User: Which surface of the target does this minibinder cover? The target is a glycosyl transferase family 28 C-terminal domain-containing protein from Propionibacteriaceae.

Target: MRTDIVCTIGTDHHQFGRLLDWLDDWLEAHPQYRATTLVQHGQSRPSRLARNQSFMPWAELVEMMANCQVVITHAGPASLFEARAAGHLPICVPRDPGLEEIVDAHQQRFARLLARDELVALCENRADFEAALNRFVTDPASQVVEYDQNRVARTVANLDTIMAEFAAKRTRRRR

Starting binder: PTEEERRRDDQEAFKEVAKIWMKEAIRKADEVEARGGEDAEEQILEIIGFLRHRLRRQIETFNGMVDVSFLWEDI

Predicted starting complex, target first:
């Protein structure tokens, strides 16, 4: 089964109908994508026009991201990381506490920080969402993602050294 | 904002989350040590392993553009 667009909004109990409305309106104007768009909607209502799945094993969602052209997600770190690891610049719509989509503004702050470094395509309004989605489906190469594997590996190695010492300190006295 | 200001903001966001997770891991490790038991060492290693996993995910999210050296002060 071919999937061109994967949209995942997490499992938070707050509704995220705003993103689903934006996507449904876009799909209404682009019927060729209705059958190839999958929405993992958690506890929110489903999309009216896309294929829907309320919950999905994480490994399956990751595989779908790896085989699609466009990822749309909330500002969950795990979702954003997996989209980027799959080579996507994710379209990121952060949940807004002023619209009762989440308890506080942490998603907005996180997404805005990532957007400054061009790590996500931040969409905080309908116009930005439609423009990003139009661009990514018509010109997939416009998803410019520069991933520095060497810098990531170096920082992770530094973390691993610290974590190994933490573990050694906490277990050393018992032997 | 300048590139320098963006990196500073990213470092602060990373540090904020990392400090919370570090405190949580330390508290849980302290509880396991206080409780003791045959599997205390394995439980401590699992706590730290989970912390490592979460922090690695964040490093990857920031494309490695964060510094982790401040964590030395917490261990």
């Amino acid at each position: 089964m071919r999937t061109d667009i994967v949209c995942t909004i997490g499992t938070d109990h707050h509704q995220f109908g705003r993103l689903l409305d934006w996507l449904d309106d876009w799909l209404e104007a682009h019927p060729q994508y209705r059958a190839t768009t999958l929405v993992q909607h958690g506890q929110s209502r489903p999309s009216r026009l896309a294929r829907n799945q309320s919950f999905m094993p994480w490994a399956e969602l990751v595989e779908m991201m790896a085989n699609c052209q466009v990822v749309i997600t909330h500002a969950g770190p795990a979702s954003l990381f997996e989209a980027r690891a799959a080579g996507h610049l994710p379209i990121c719509v952060p949940r807004d506490p002023g619209l009762e989509e989440i308890v506080d503004a942490h998603q907005q702050r996180f997404a805005r920080l990532l957007a400054r470094d061009e790590l996500v395509a931040l969409c905080e309004n309908r116009a930005d969402f439609e423009a990003a989605l139009n661009r990514f489906v018509t010109d997939p190469a416009s998803q410019v993602v520069e991933y520095d594997q060497n810098r990531v590996a170096r920082t992770v190695a530094n973390l691993d050294t610290i974590m190994a010492e933490f573990a050694a300190k906490r277990t050393r006295r018992r032997r | 904002p300048t590139e320098e200001e963006r990196r500073r903001d990213d470092q602060e966001a990373f540090k904020e989350v990392a400090k919370i997770w570090m405190k949580e891991a330390i508290r849980k490790a302290d509880e396991v040590e206080a409780r003791g038991g045959e599997d205390a060492e394995e439980q401590i290693l699992e706590i730290i392993g989970f912390l490592r996993h979460r922090l690695r995910r964040q490093i990857e999210t920031f494309n490695g553009m964060v510094d982790v050296s401040f964590l030395w002060e917490d261990i």

Reply: It covers the target's long C-terminal helix, roughly R151 to T171, and helical patches around E82 and L113. The binding effects described here, like the structures, are computed and would need testing at the bench. Each variant is built on and compared with the reference, the best design so far.

User: What does I59->N do in the binder's second helix?

Reply: I59 rests against target T155, V156 and L159. With asparagine, predicted binding is much weaker, and the start remains the reference. No reliable pose emerges, but a polar amide probably suits this largely nonpolar patch poorly.

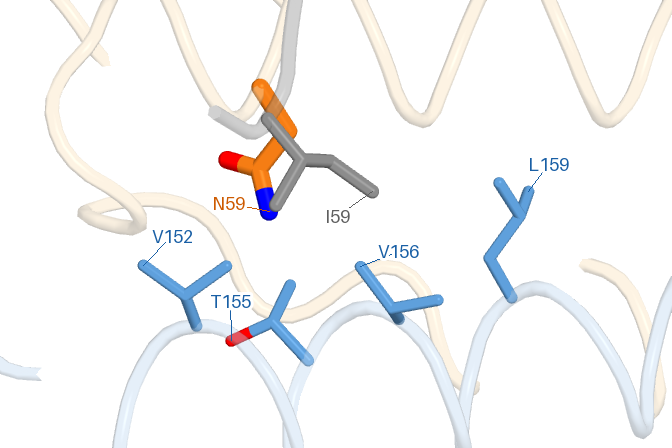
I59->N overlaid on the earlier pose, with the old side chain gray, the new one orange and target V152, T155, V156 and L159 blue. Dashes in these pictures mark polar contacts in a single prediction; the text counts only contacts that most of the models share.

User: And N63->F, in the following loop?

Reply: N63 touches target Y147 and hydrogen-bonds with D148 and R151. Predicted binding hardly changes, so the edit is dropped. Phenylalanine lies against target F81, R84 and Y147, perhaps making up in packing for the lost hydrogen bonds.

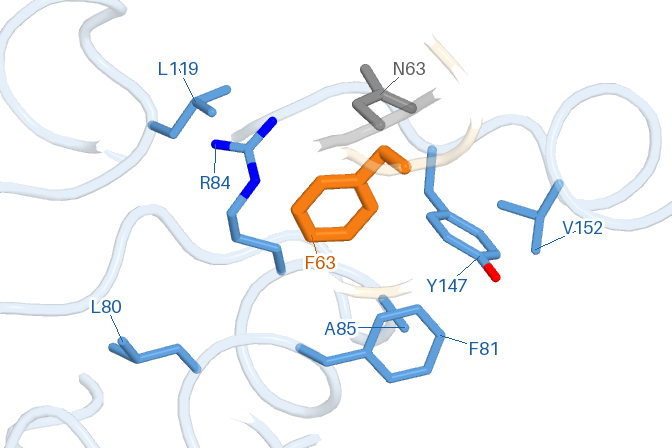
N63->F beside target F81, R84 and Y147.

User: What about P1->E?

Reply: This terminal proline only grazes target R116. The edit leaves predicted binding about the same and is not kept. Glutamate finds no lasting contact, suggesting that this tip contributes little.

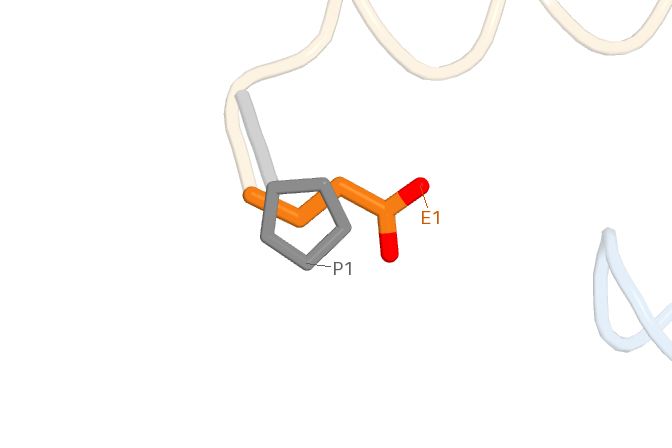
P1->E, with the old binder overlaid on the new pose and no target residue near enough to draw.

User: How does A29->V fare in the first helix?

Reply: Alanine just reaches target R170. Predicted binding becomes much stronger, making this variant the reference. Valine sits against R170, its extra methyl groups probably covering the arginine's nonpolar stem. Contacts gained elsewhere, including binder I44 with target T171 and binder L55 with target M163, may also help.

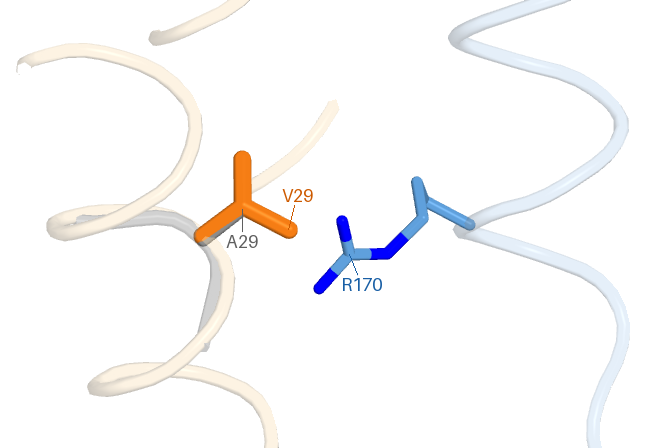
A29->V beside target R170, with the old binder overlaid on the new pose.

User: What happens with E33->W + Q58->M?

Reply: E33, in the first helix, forms a salt bridge with target R170, while Q58, in the second, touches target F81. Together the edits give stronger predicted binding, and both enter the reference. Tryptophan hydrogen-bonds to the backbone of R170, and methionine keeps the F81 contact, plausibly as a better nonpolar partner for the ring. Neither edit can be credited alone.

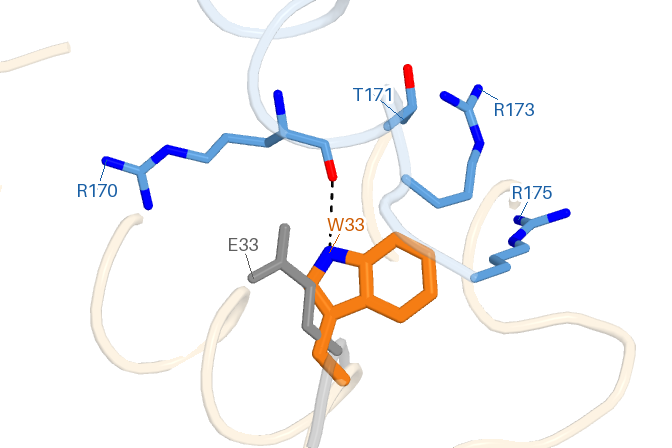
E33->W near target R170, T171, R173 and R175.

User: And E41->D in the second helix?

Reply: E41 leans on target T171. Predicted binding is essentially unchanged, and the reference stands. Aspartate still reaches T171, so the longer acid seems unnecessary.

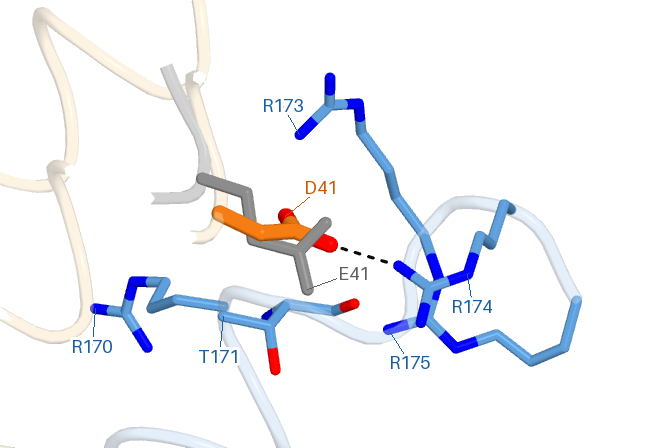
E41->D near target R170, T171 and R175.

User: What does R6->N do?

Reply: R6, early in the first helix, lies along target R116. This variant has much weaker predicted binding and is set aside. Asparagine only brushes target R116 and D117, which suggests that arginine's reach matters here, even beside another positive charge.

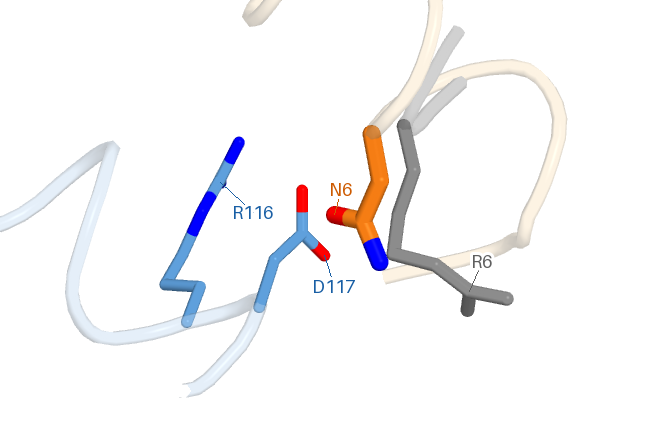
R6->N beside target R116 and D117.

User: How about A13->N + M22->K?

Reply: Both sit in the first helix, A13 against target F110 and L113, and M22 against target F166. Predicted binding is far weaker, so neither is kept. Asparagine retains only L113, and lysine has no stable partner. Placing polar groups against hydrophobic surfaces is the likely cost, though either edit could be mainly responsible.

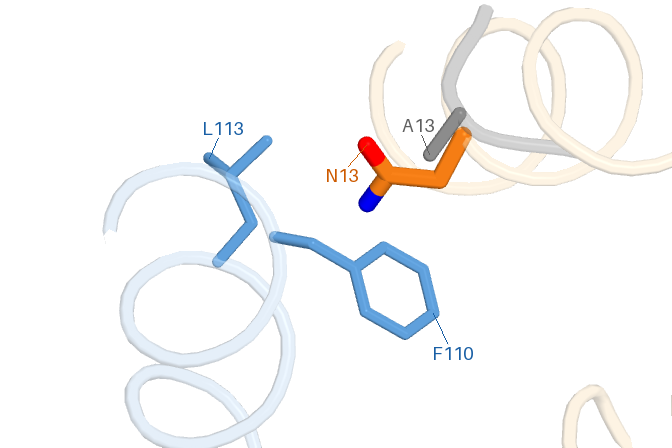
A13->N beside target F110 and L113.

User: What about V68->I in the third helix?

Reply: V68 meets target N158 and I162. There is no appreciable change in predicted binding, so valine stays. Isoleucine also reaches target T155 and L159, a reminder that extra contacts need not bring a gain.

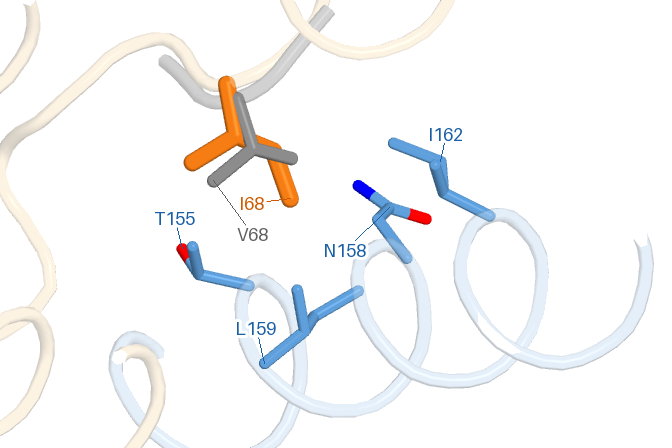
V68->I among target T155, N158, L159 and I162.

User: And E41->I?

Reply: The reference still has glutamate against target T171. Predicted binding holds level, and the edit is left out. Isoleucine touches T171 just as both acids do, so charge appears unimportant here.

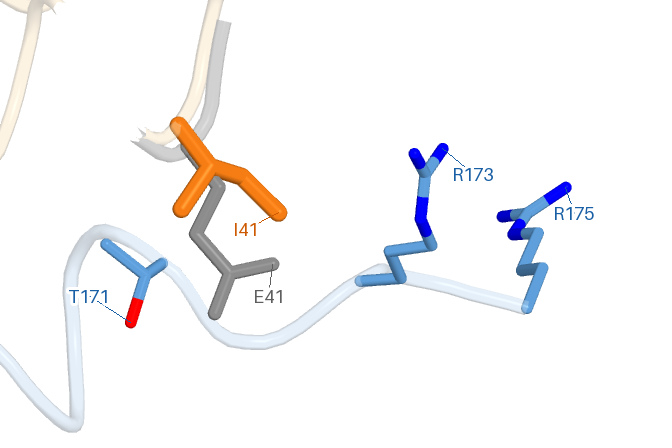
E41->I near target T171, R173 and R175.

User: What happens with D10->Y?

Reply: D10, in the first helix, forms a salt bridge with target R116 but sits near the negative charge of target D117. Predicted binding is stronger with tyrosine, which joins the reference. It rests against D117 and hydrogen-bonds to it. Replacing repulsion with these contacts probably outweighs losing the salt bridge.

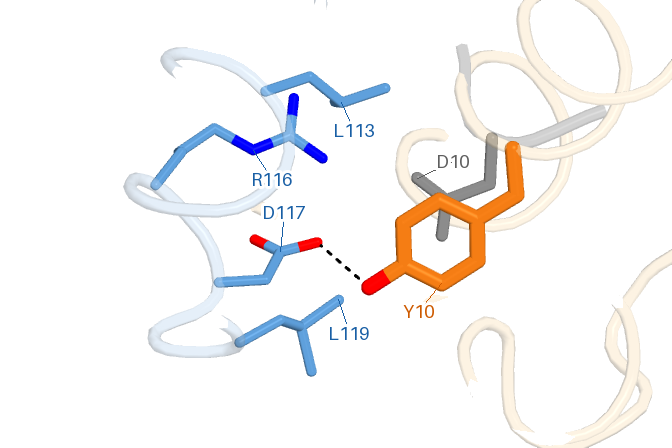
D10->Y near target L113, R116, D117 and L119.

User: How does I26->W fare?

Reply: I26, also in the first helix, contacts target F166. The variant is about equal in predicted binding and is not adopted. Tryptophan spans target F166 and R170, but binder V29 and D30 lose their contacts with R170, so gains and losses may cancel.

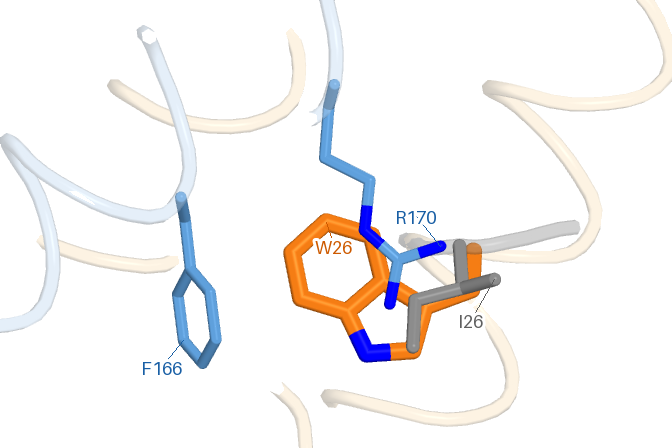
I26->W beside target F166 and R170.

User: What about I59->V?

Reply: I59 still sits on target T155, V156 and L159. Predicted binding scarcely moves, and isoleucine stays. Valine keeps T155 and V156 while losing L159. Set beside the asparagine result, this suggests that nonpolar character matters more than exact size.

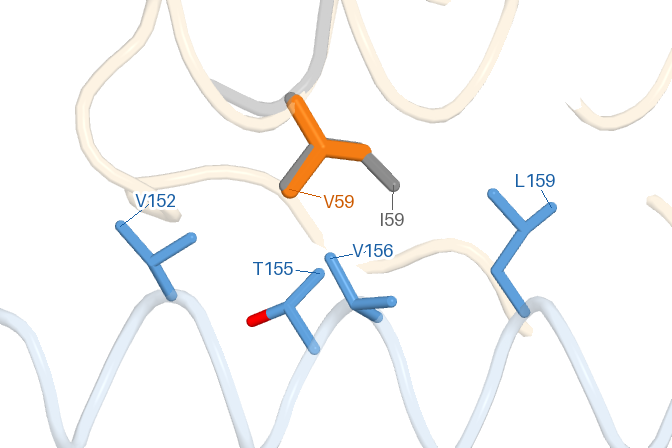
I59->V among target V152, T155, V156 and L159.

User: And F62->M?

Reply: F62 ends the second helix, against target F110 and L114. Methionine gives similar predicted binding, leaving the reference as it is. It only skims F110, and that thinner packing does not explain why the edit is tolerated. A new salt bridge between binder R6 and target D117 might compensate.

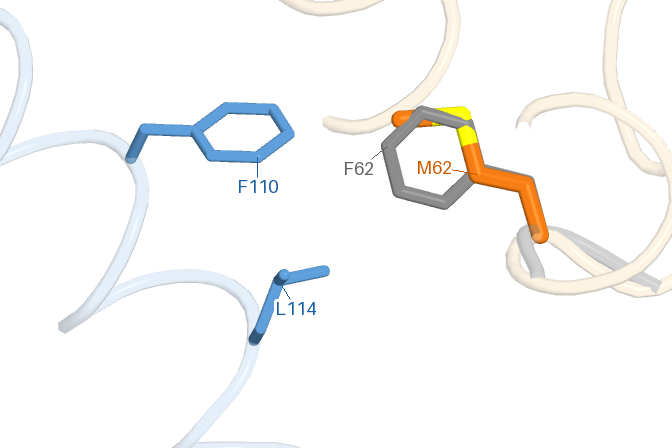
F62->M beside target F110 and L114.

User: What does W72->L do?

Reply: W72, in the third helix, covers target T161, I162 and E165. Predicted binding remains much the same, so the edit is not carried forward. Leucine keeps only I162, which may be the most useful part of that contact.

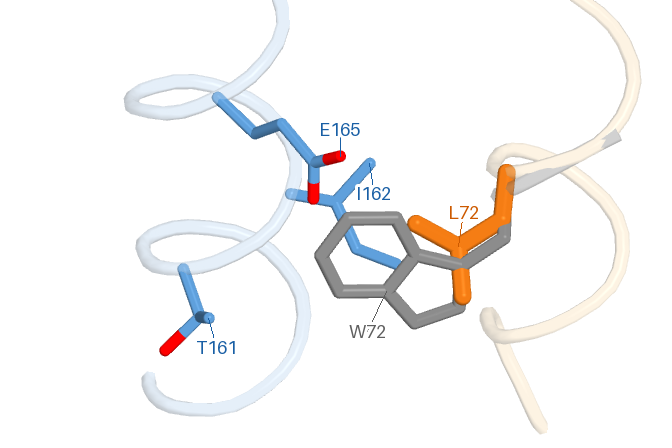
W72->L beside target T161, I162 and E165.

User: How about R7->F?

Reply: R7, in the first helix, lies near another positive charge, target R151. Predicted binding is neither clearly stronger nor weaker, and the reference stands. Phenylalanine removes that charge pairing but makes no steady contact, so any repulsion is probably minor.

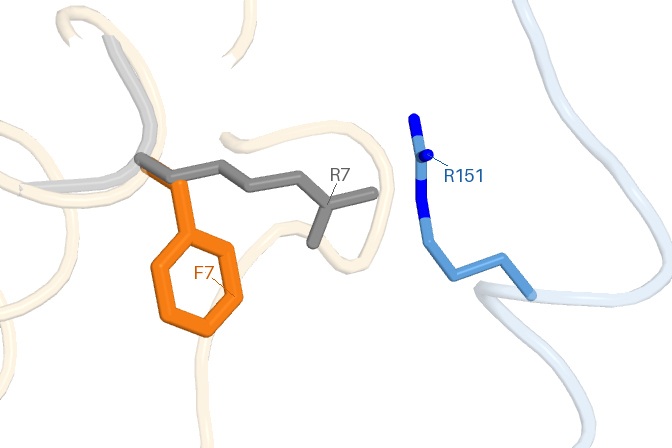
R7->F near target R151.

User: Which design is best overall?

Reply: The one carrying D10->Y + A29->V + E33->W + Q58->M. Its predicted binding is much stronger than the start's, and its interface is modelled with confidence.

Final binder: PTEEERRRDYQEAFKEVAKIWMKEAIRKVDEVWARGGEDAEEQILEIIGFLRHRLRRMIETFNGMVDVSFLWEDI

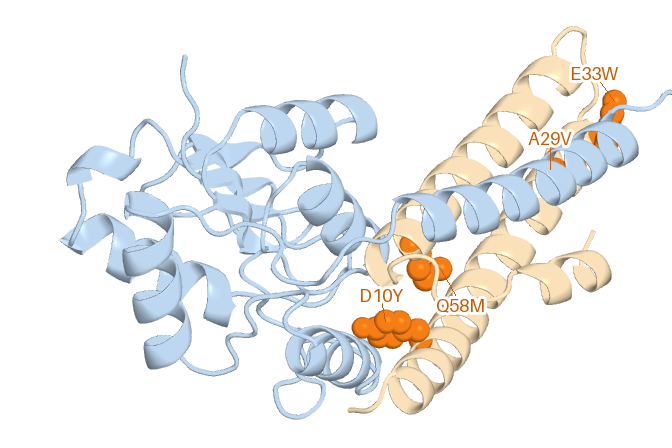
The final complex, with the target pale blue, the binder pale orange and the side chains that differ from the start as orange spheres.

User: What does this target want from a binder?

Reply: The predictions favor nonpolar side chains along the target's C-terminal helix: valine at binder position 29 against target R170, and isoleucine or valine at binder position 59 against target T155 and V156. Binder I48, L51 and L55 line the same helix, though no variant tests them. Tryptophan at binder position 33 and methionine at 58 are favored as a pair.

Near target R116 and D117, the predictions favor a long arginine at binder position 6 and a neutral hydrogen-bonding tyrosine over aspartate at 10. Binder positions 1, 7, 26, 41, 62, 63, 68 and 72 tolerate the substitutions tried, without clear gain.

The predictions argue against asparagine at binder position 6 or 59, and against making positions 13 and 22 polar together, where alanine and methionine meet the rings of target F110 and F166.